# Nanobody variants against a putative pre-16S rRNA nuclease

The target is a putative pre-16S rRNA nuclease from Bacteria candidate phyla, possibly one domain of it: MRILSIDWGEKRIGLALSEGSFAEPYGVVSSFEELHQVVKKEGVDQVLLGLPEGKHEKQVRELSKRIKKELKIPVRLRSEVLTTQQALEKAIESGKSKKARRTLDALSAATLLQEYLDERERVRRPPRTT

The starting nanobody, numbered sequentially along its chain: QLQLVESGGGLVQAGGSMRLSCAASGSISNYVMGWHRQAPGKQRELVAAILNKVSAADDSVKGRFTISRDNTKNTVYLQMNSLKVEDTAVYYCARISLRPGEYDYWGQGTQVTVSS

Predicted starting complex, target first:
């Protein structure tokens, strides 16, 4: 099962992929059409979509609906990495180059996916008491 | 005050491999650690970054360079494979703060020279 995580932004969309227990940064796209091509090329089965708090929430929920309808792929919304995303965005704004922003966006998407995978593993296999 | 000390640079032939190390005087857990490089006459650029167990690399080095960390040694590594002449630069280790108002910390740099 291939999961694509999406860290949505107005100008840049950070992407990461996983087939198992480890998230790998994939890259950055800037449009739904580019996202569609990635989904087809990589054979994506499920999307994890980062849900921001505040003004962009509606845009992300609309993206979720569009992915479900046009790409016919289940979408899970997740807001677990808000503090990490805020800190990464601040690091980007602290004078980092445009090129560094792309790498950090992909890292943010991979962090989102990795935290989800780790949490899912704990729910499926809770710690044993000995 | 955090100190970052890079090591492992030097001269290597194109196609070769090299591993850089960055020893931190304090904790690197839950910080974005990065390797940057600056070639002569060019701006410093991010090469790879790692946060906990997740890493990312610039497209120009993807598949050739791997960043990793050892939290028990407070050390970050950059494994560089299939080196090209255009990889020649001074390589810097950095700890990028995730908190507003905190400074980033930079090492002194280590020279990597790739000859053809």
């Amino acid at each position: 099962m291939r999961i694509l995580s999406i860290d949505w932004g107005e100008k840049r969309i950070g992407l990461a992929l996983s087939e198992g227990s480890f998230a790998e940064p994939y890259g950055v796209v800037s449009s739904f059409e580019e996202l569609h091509q990635v989904v087809k090329k990589e054979g994506v089965d499920q999307v994890l979509l980062g849900l921001p708090e505040g003004k962009h929430e509606k845009q992300v929920r609309e993206l979720s609906k569009r992915i479900k309808k046009e790409l016919k792929i289940p979408v899970r919304l997740r807001s677990e990495v808000l503090t990490t995303q805020q800190a990464l965005e601040k690091a980007i704004e602290s004078g980092k180059s445009k090129k560094a922003r792309r790498t950090l966006d992909a890292l943010s998407a991979a962090t989102l996916l990795q935290e989800y995978l780790d949490e899912r593993e704990r729910v499926r296999r809770p710690p044993r008491t000995t | 005050q955090l100190q970052l000390v890079e090591s492992g640079g030097g001269l290597v032939q194109a196609g070769g491999s090299m591993r850089l190390s960055c020893a931190a005087s304090g904790s690197i857990s839950n910080y974005v650690m990065g390797w940057h490089r600056q070639a002569p006459g060019k701006q410093r650029e991010l090469v790879a970054a790692i946060l906990n167990k997740v890493s990312a690399a610039d497209d120009s080095v993807k598949g050739r360079f791997t960043i990793s960390r050892d939290n028990t040694k407070n050390t970050v590594y950059l494994q560089m494979n299939s080196l090209k002449v255009e990889d020649t630069a001074v390589y810097y280790c950095a700890r990028i703060s995730l908190r507003p108002g905190e400074y980033d910390y930079w090492g002194q740099g280590t020279q990597v020279t790739v000859s053809s």

None of these binders has been made or assayed, so all structures and binding effects are predictions.

## CDR2 and CDR3

The first round changes the binder from V to W at position 54, in CDR2, and L to I at position 98, in CDR3. The pair underperforms in silico. Neither design settles reliably on the target, so contacts cannot explain the difference. The start remains the incumbent.

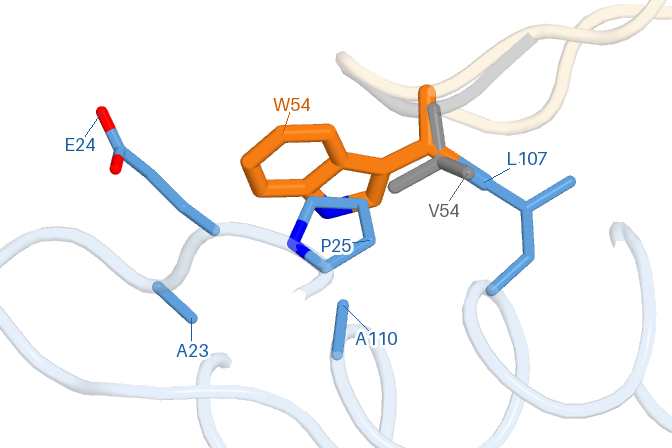
V to W at position 54 near target A23, E24, P25, L107 and A110, with the old binder laid onto the new pose (old side chain gray, new orange, target residues blue). Here and below, any dashes link polar atoms that lie close in one sampled model; the text goes by what most predictions agree on, which may be fewer bonds.

Next comes I to W at position 96, in CDR3, and predicted affinity increases greatly. The binder now has a defined placement, with its tryptophan against target A91 and L104. The broad indole probably spans these helical residues better than isoleucine can. This variant becomes the incumbent.

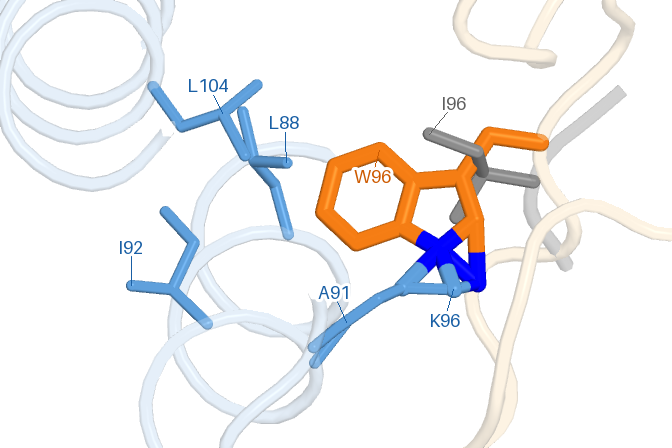
I to W at position 96, with target L88, A91, I92, K96 and L104.

Also in CDR3, S to P at position 97 with Y to N at position 103 is predicted to be advantageous. Binder S97 makes a backbone hydrogen bond to target K96, whereas proline only grazes target A87 and K90. Position 103 has no lasting contact either way, but binder V32 gains packing against target L88. Proline may stiffen the loop usefully, though the substitutions cannot be judged separately. Both are carried forward.

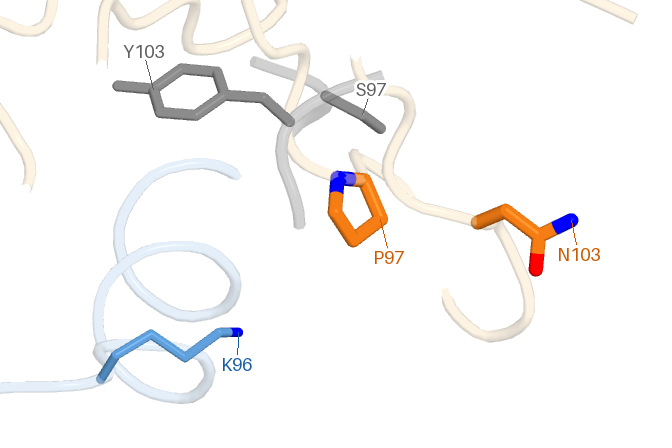
S to P at position 97 and Y to N at position 103, with target K96.

## CDR2 and its neighbours

A to L at position 56 underperforms badly in silico. The alanine rests on target P25 and L107, and leucine also reaches T103 and A106. Binder W96 gains a hydrogen bond to the target's A91 backbone, but binder V32 and L51 lose packing on target L88 and T84, respectively, and binder E45 loses its salt bridge to target K99. The extra bulk seems to shift the whole binder.

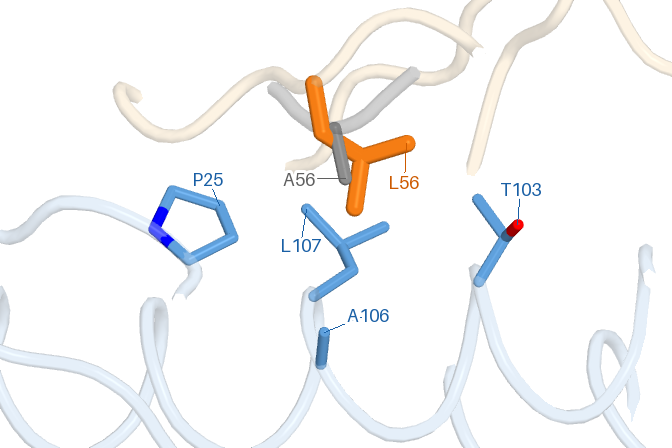
A to L at position 56, with target P25, T103, A106 and L107.

With L to I at position 51 and K to G at position 53, predicted affinity decreases sharply. Isoleucine keeps the leucine's contacts with target T84 and L88 and adds L107. Glycine gives up the lysine's packing on target Q114 and its salt bridge to D118. That loss is the likelier cause, although the altered branching at 51 may contribute.

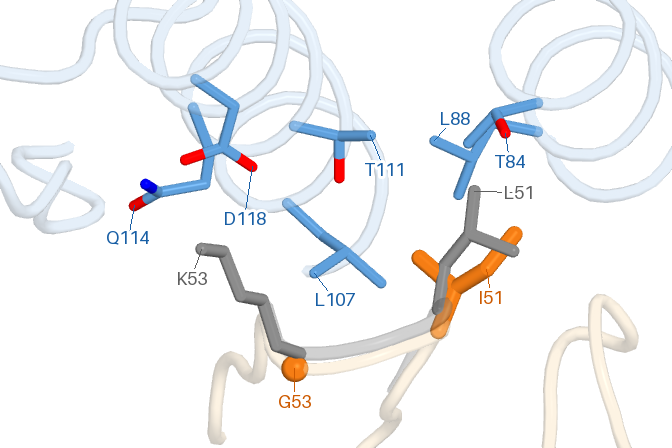
L to I at position 51 and K to G at position 53, with target T84, L88, L107, T111, Q114 and D118.

The next round pairs N to S at position 52 with W to I at position 96, and is predicted to be very damaging. Serine loses the asparagine's faint contact with target T84. The incumbent's tryptophan lies against target A91 and L104 and hydrogen-bonds to S94, while isoleucine merely brushes A91, K96 and L104. This agrees with the earlier single substitution at 96.

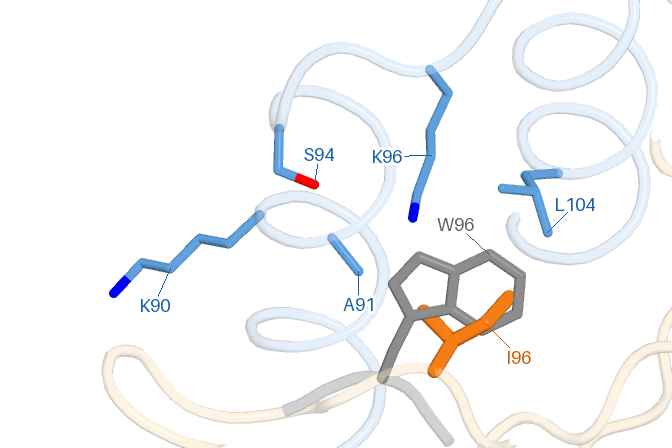
W to I at position 96, with target K90, A91, S94, K96 and L104.

## CDR1 and the facing helices

N to Y at position 30, in CDR1, together with A to M at position 49, in CDR2, underperforms by a wide margin in silico. Tyrosine trades a light touch on target A87 for packing on T83. Methionine presses on target T103, L104 and L107, where alanine only skims the leucines. New contacts form elsewhere, but binder V32, L46 and L51 lose their packing on target L88, L104 and T84, respectively. One or both larger side chains may disturb the fit.

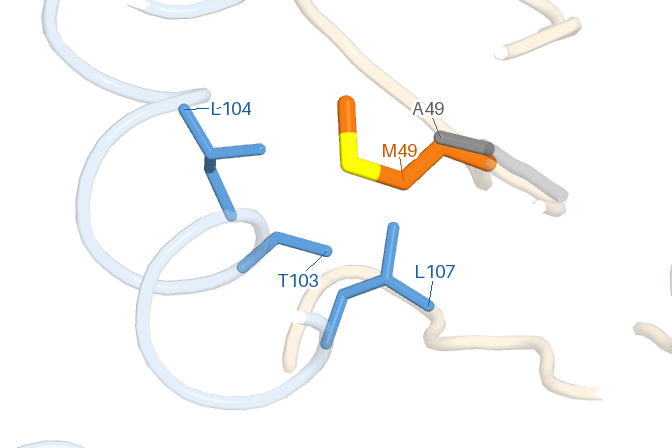
A to M at position 49, with target T103, L104 and L107.

On its own, V to H at position 32 is predicted to be strongly damaging. Valine nestles against target A87, L88 and A91, and histidine keeps only L88. Binder L51 slips from target T84 and L88 toward T111, and the salt bridge from binder E45 to target K99 breaks. This nonpolar patch apparently has little room for a larger, polar ring.

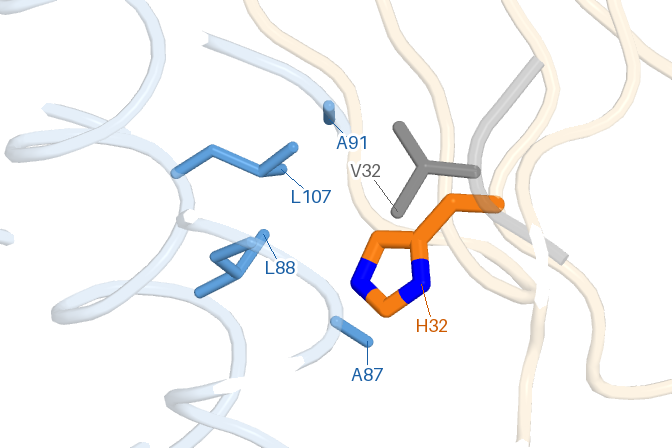
V to H at position 32, with target A87, L88, A91 and L107.

When V to D at position 32 accompanies S to H at position 55, in CDR2, predicted affinity decreases steeply. In the incumbent, the valine covers its nonpolar patch and the serine lightly touches target P25 and L107. The variant cannot be placed with confidence. Burying a carboxylate would be costly, though the histidine may share the blame.

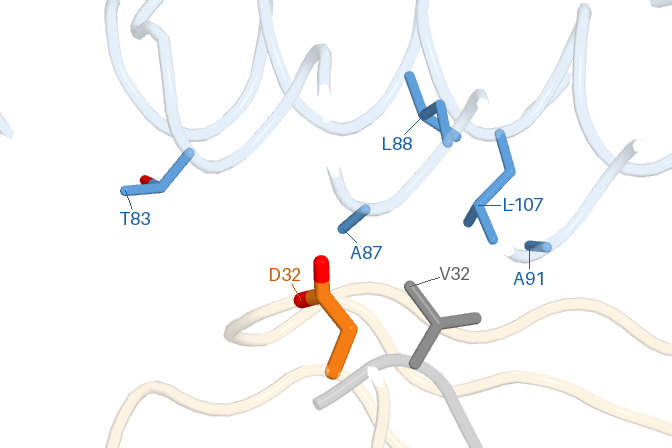
V to D at position 32, with target T83, A87, L88, A91 and L107.

## CDR3 and CDR1 along target T83 to S94

L to G at position 98 is predicted to be tolerated, and the incumbent stays. Leucine lies against target T83 and A87, while glycine hardly reaches A87. That packing appears to be worth little overall.

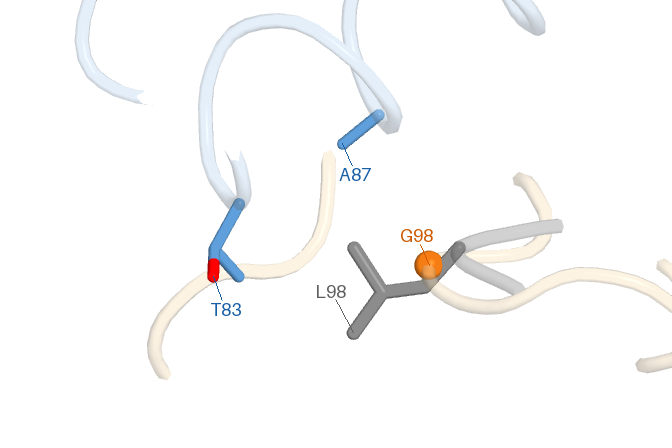
L to G at position 98, with target T83 and A87.

A variant with N to D at position 30 and P to D at position 100 outperforms the incumbent in silico. Binder D30 packs against target T83, where asparagine only grazes A87. Binder D100 turns the proline's glancing contact with target K90 into a salt bridge, and binder L51 picks up target A87. The charge pair is a plausible explanation, but neither aspartate is tested alone. Both join the incumbent.

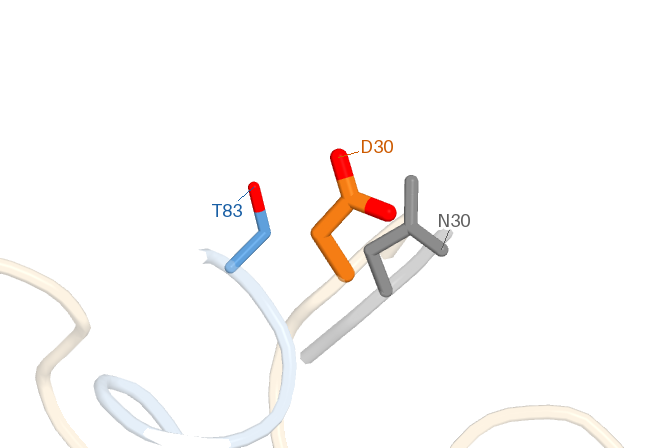
N to D at position 30, with target T83.

D to L at position 30 with W to R at position 96 is predicted to be highly damaging. Leucine loses the packing on target T83 and just brushes A87. Arginine preserves the contact with target A91 and the hydrogen bond to S94, but loses L104. A flexible, charged chain probably replaces the indole's nonpolar face poorly, though position 30 may matter too.

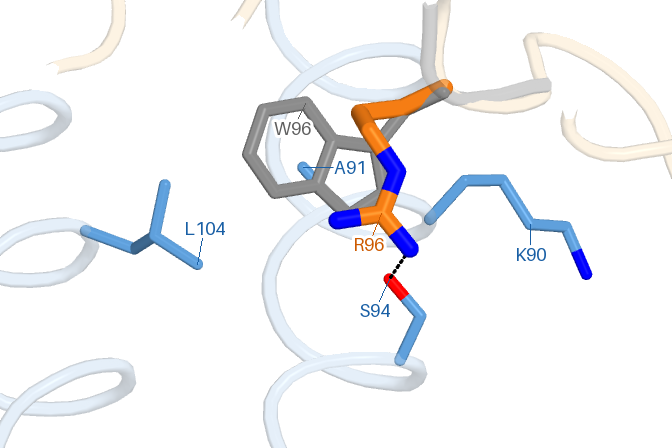
W to R at position 96, with target K90, A91, S94 and L104.

## Along the CDR2 surface

A to R at position 57 leaves predicted affinity essentially unchanged, and is not kept. Either residue only skims target T103, which suggests an edge position with room to spare. Binder L51 loses target A87 at no evident cost.

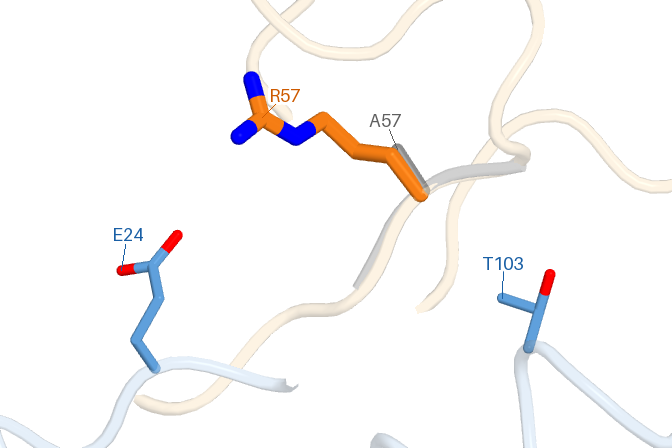
A to R at position 57, with target E24 and T103.

Combining K to N at position 53 with A to M at position 56 decreases predicted affinity greatly. Asparagine loses the salt bridge to target D118 and scarcely reaches Q114. Methionine keeps target P25 but exchanges L107 for T103 and A106, while binder L46 comes off target L104. Lost charge and added bulk could each contribute, as earlier rounds suggest.

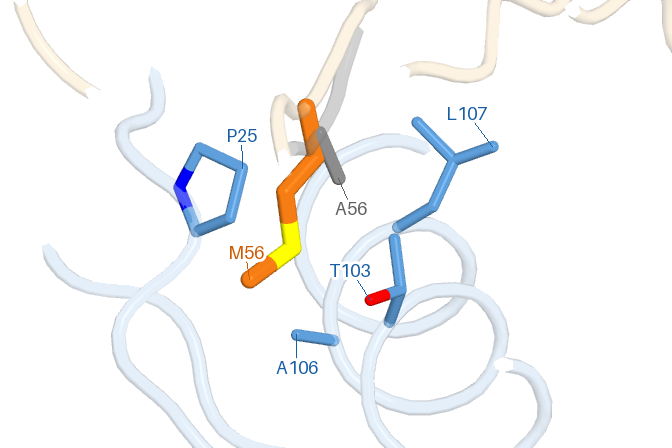
A to M at position 56, with target P25, T103, A106 and L107.

L to E at position 51, with W to M at position 96 in CDR3, underperforms severely in silico. The incumbent's leucine covers target A87 and L88, and its tryptophan engages A91, S94 and L104. The variant has no dependable placement. A charge against nonpolar surface and the loss of the indole are both likely liabilities.

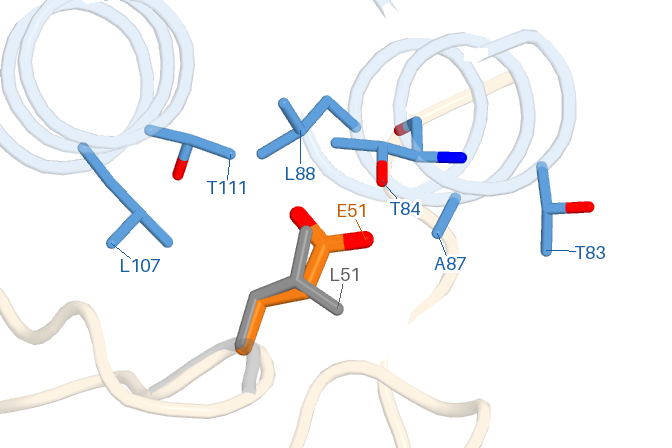
L to E at position 51, with the variant laid onto the earlier design's pose beside target T83, T84, A87, L88, L107 and T111.

V to S at position 54 is predicted to be tolerated. Valine contacts target L107, A110, T111 and Q114. Serine keeps A110 and T111 and hydrogen-bonds to the A110 backbone, while binder A56 gains target T103. These additions may offset the lost packing, and the incumbent retains valine.

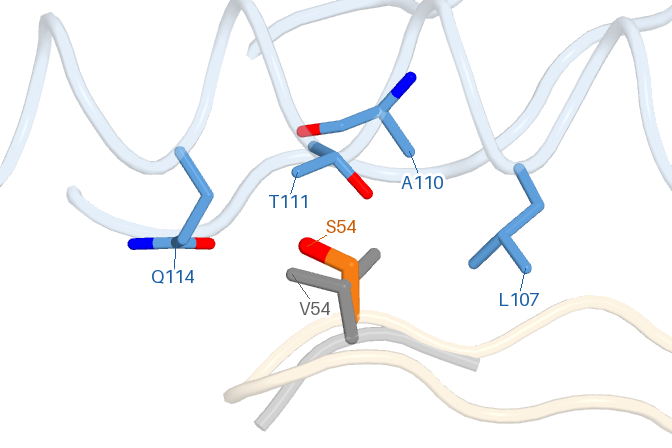
V to S at position 54, with target L107, A110, T111 and Q114.

## The whole interface

The best design of the series carries W96, P97, N103, D30 and D100, and far outperforms the start in silico: QLQLVESGGGLVQAGGSMRLSCAASGSISDYVMGWHRQAPGKQRELVAAILNKVSAADDSVKGRFTISRDNTKNTVYLQMNSLKVEDTAVYYCARWPLRDGENDYWGQGTQVTVSS

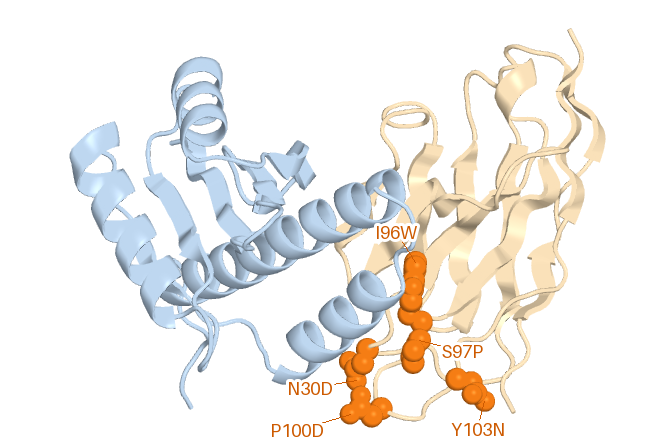
The final complex, with the target pale blue, the binder pale orange and side chains that differ from the start as orange spheres.

The predictions favor a binder that covers the nonpolar faces of the target's helices. The clearest preference is tryptophan at binder position 96, spanning target A91 and L104 and hydrogen-bonding to S94. Valine at 32 suits the patch at target A87 and A91, and a small alanine at 56 suits target P25 and L107. Binder L46 and L51 extend this hydrophobic surface.

Around it, the modelled interface pairs charges: binder K53 with target D118, binder D100 with target K90, and binder E45 and D58 with target K99. No round isolates their individual worth. Binder positions 54, 57 and 98 are more forgiving, accepting serine, arginine and glycine, respectively.

The predictions argue against bulk at 56, polar or charged residues at 32, and replacing W96. Less directly, paired substitutions also caution against large residues at 49 or 54, a charge at 51, and losing the lysine at 53.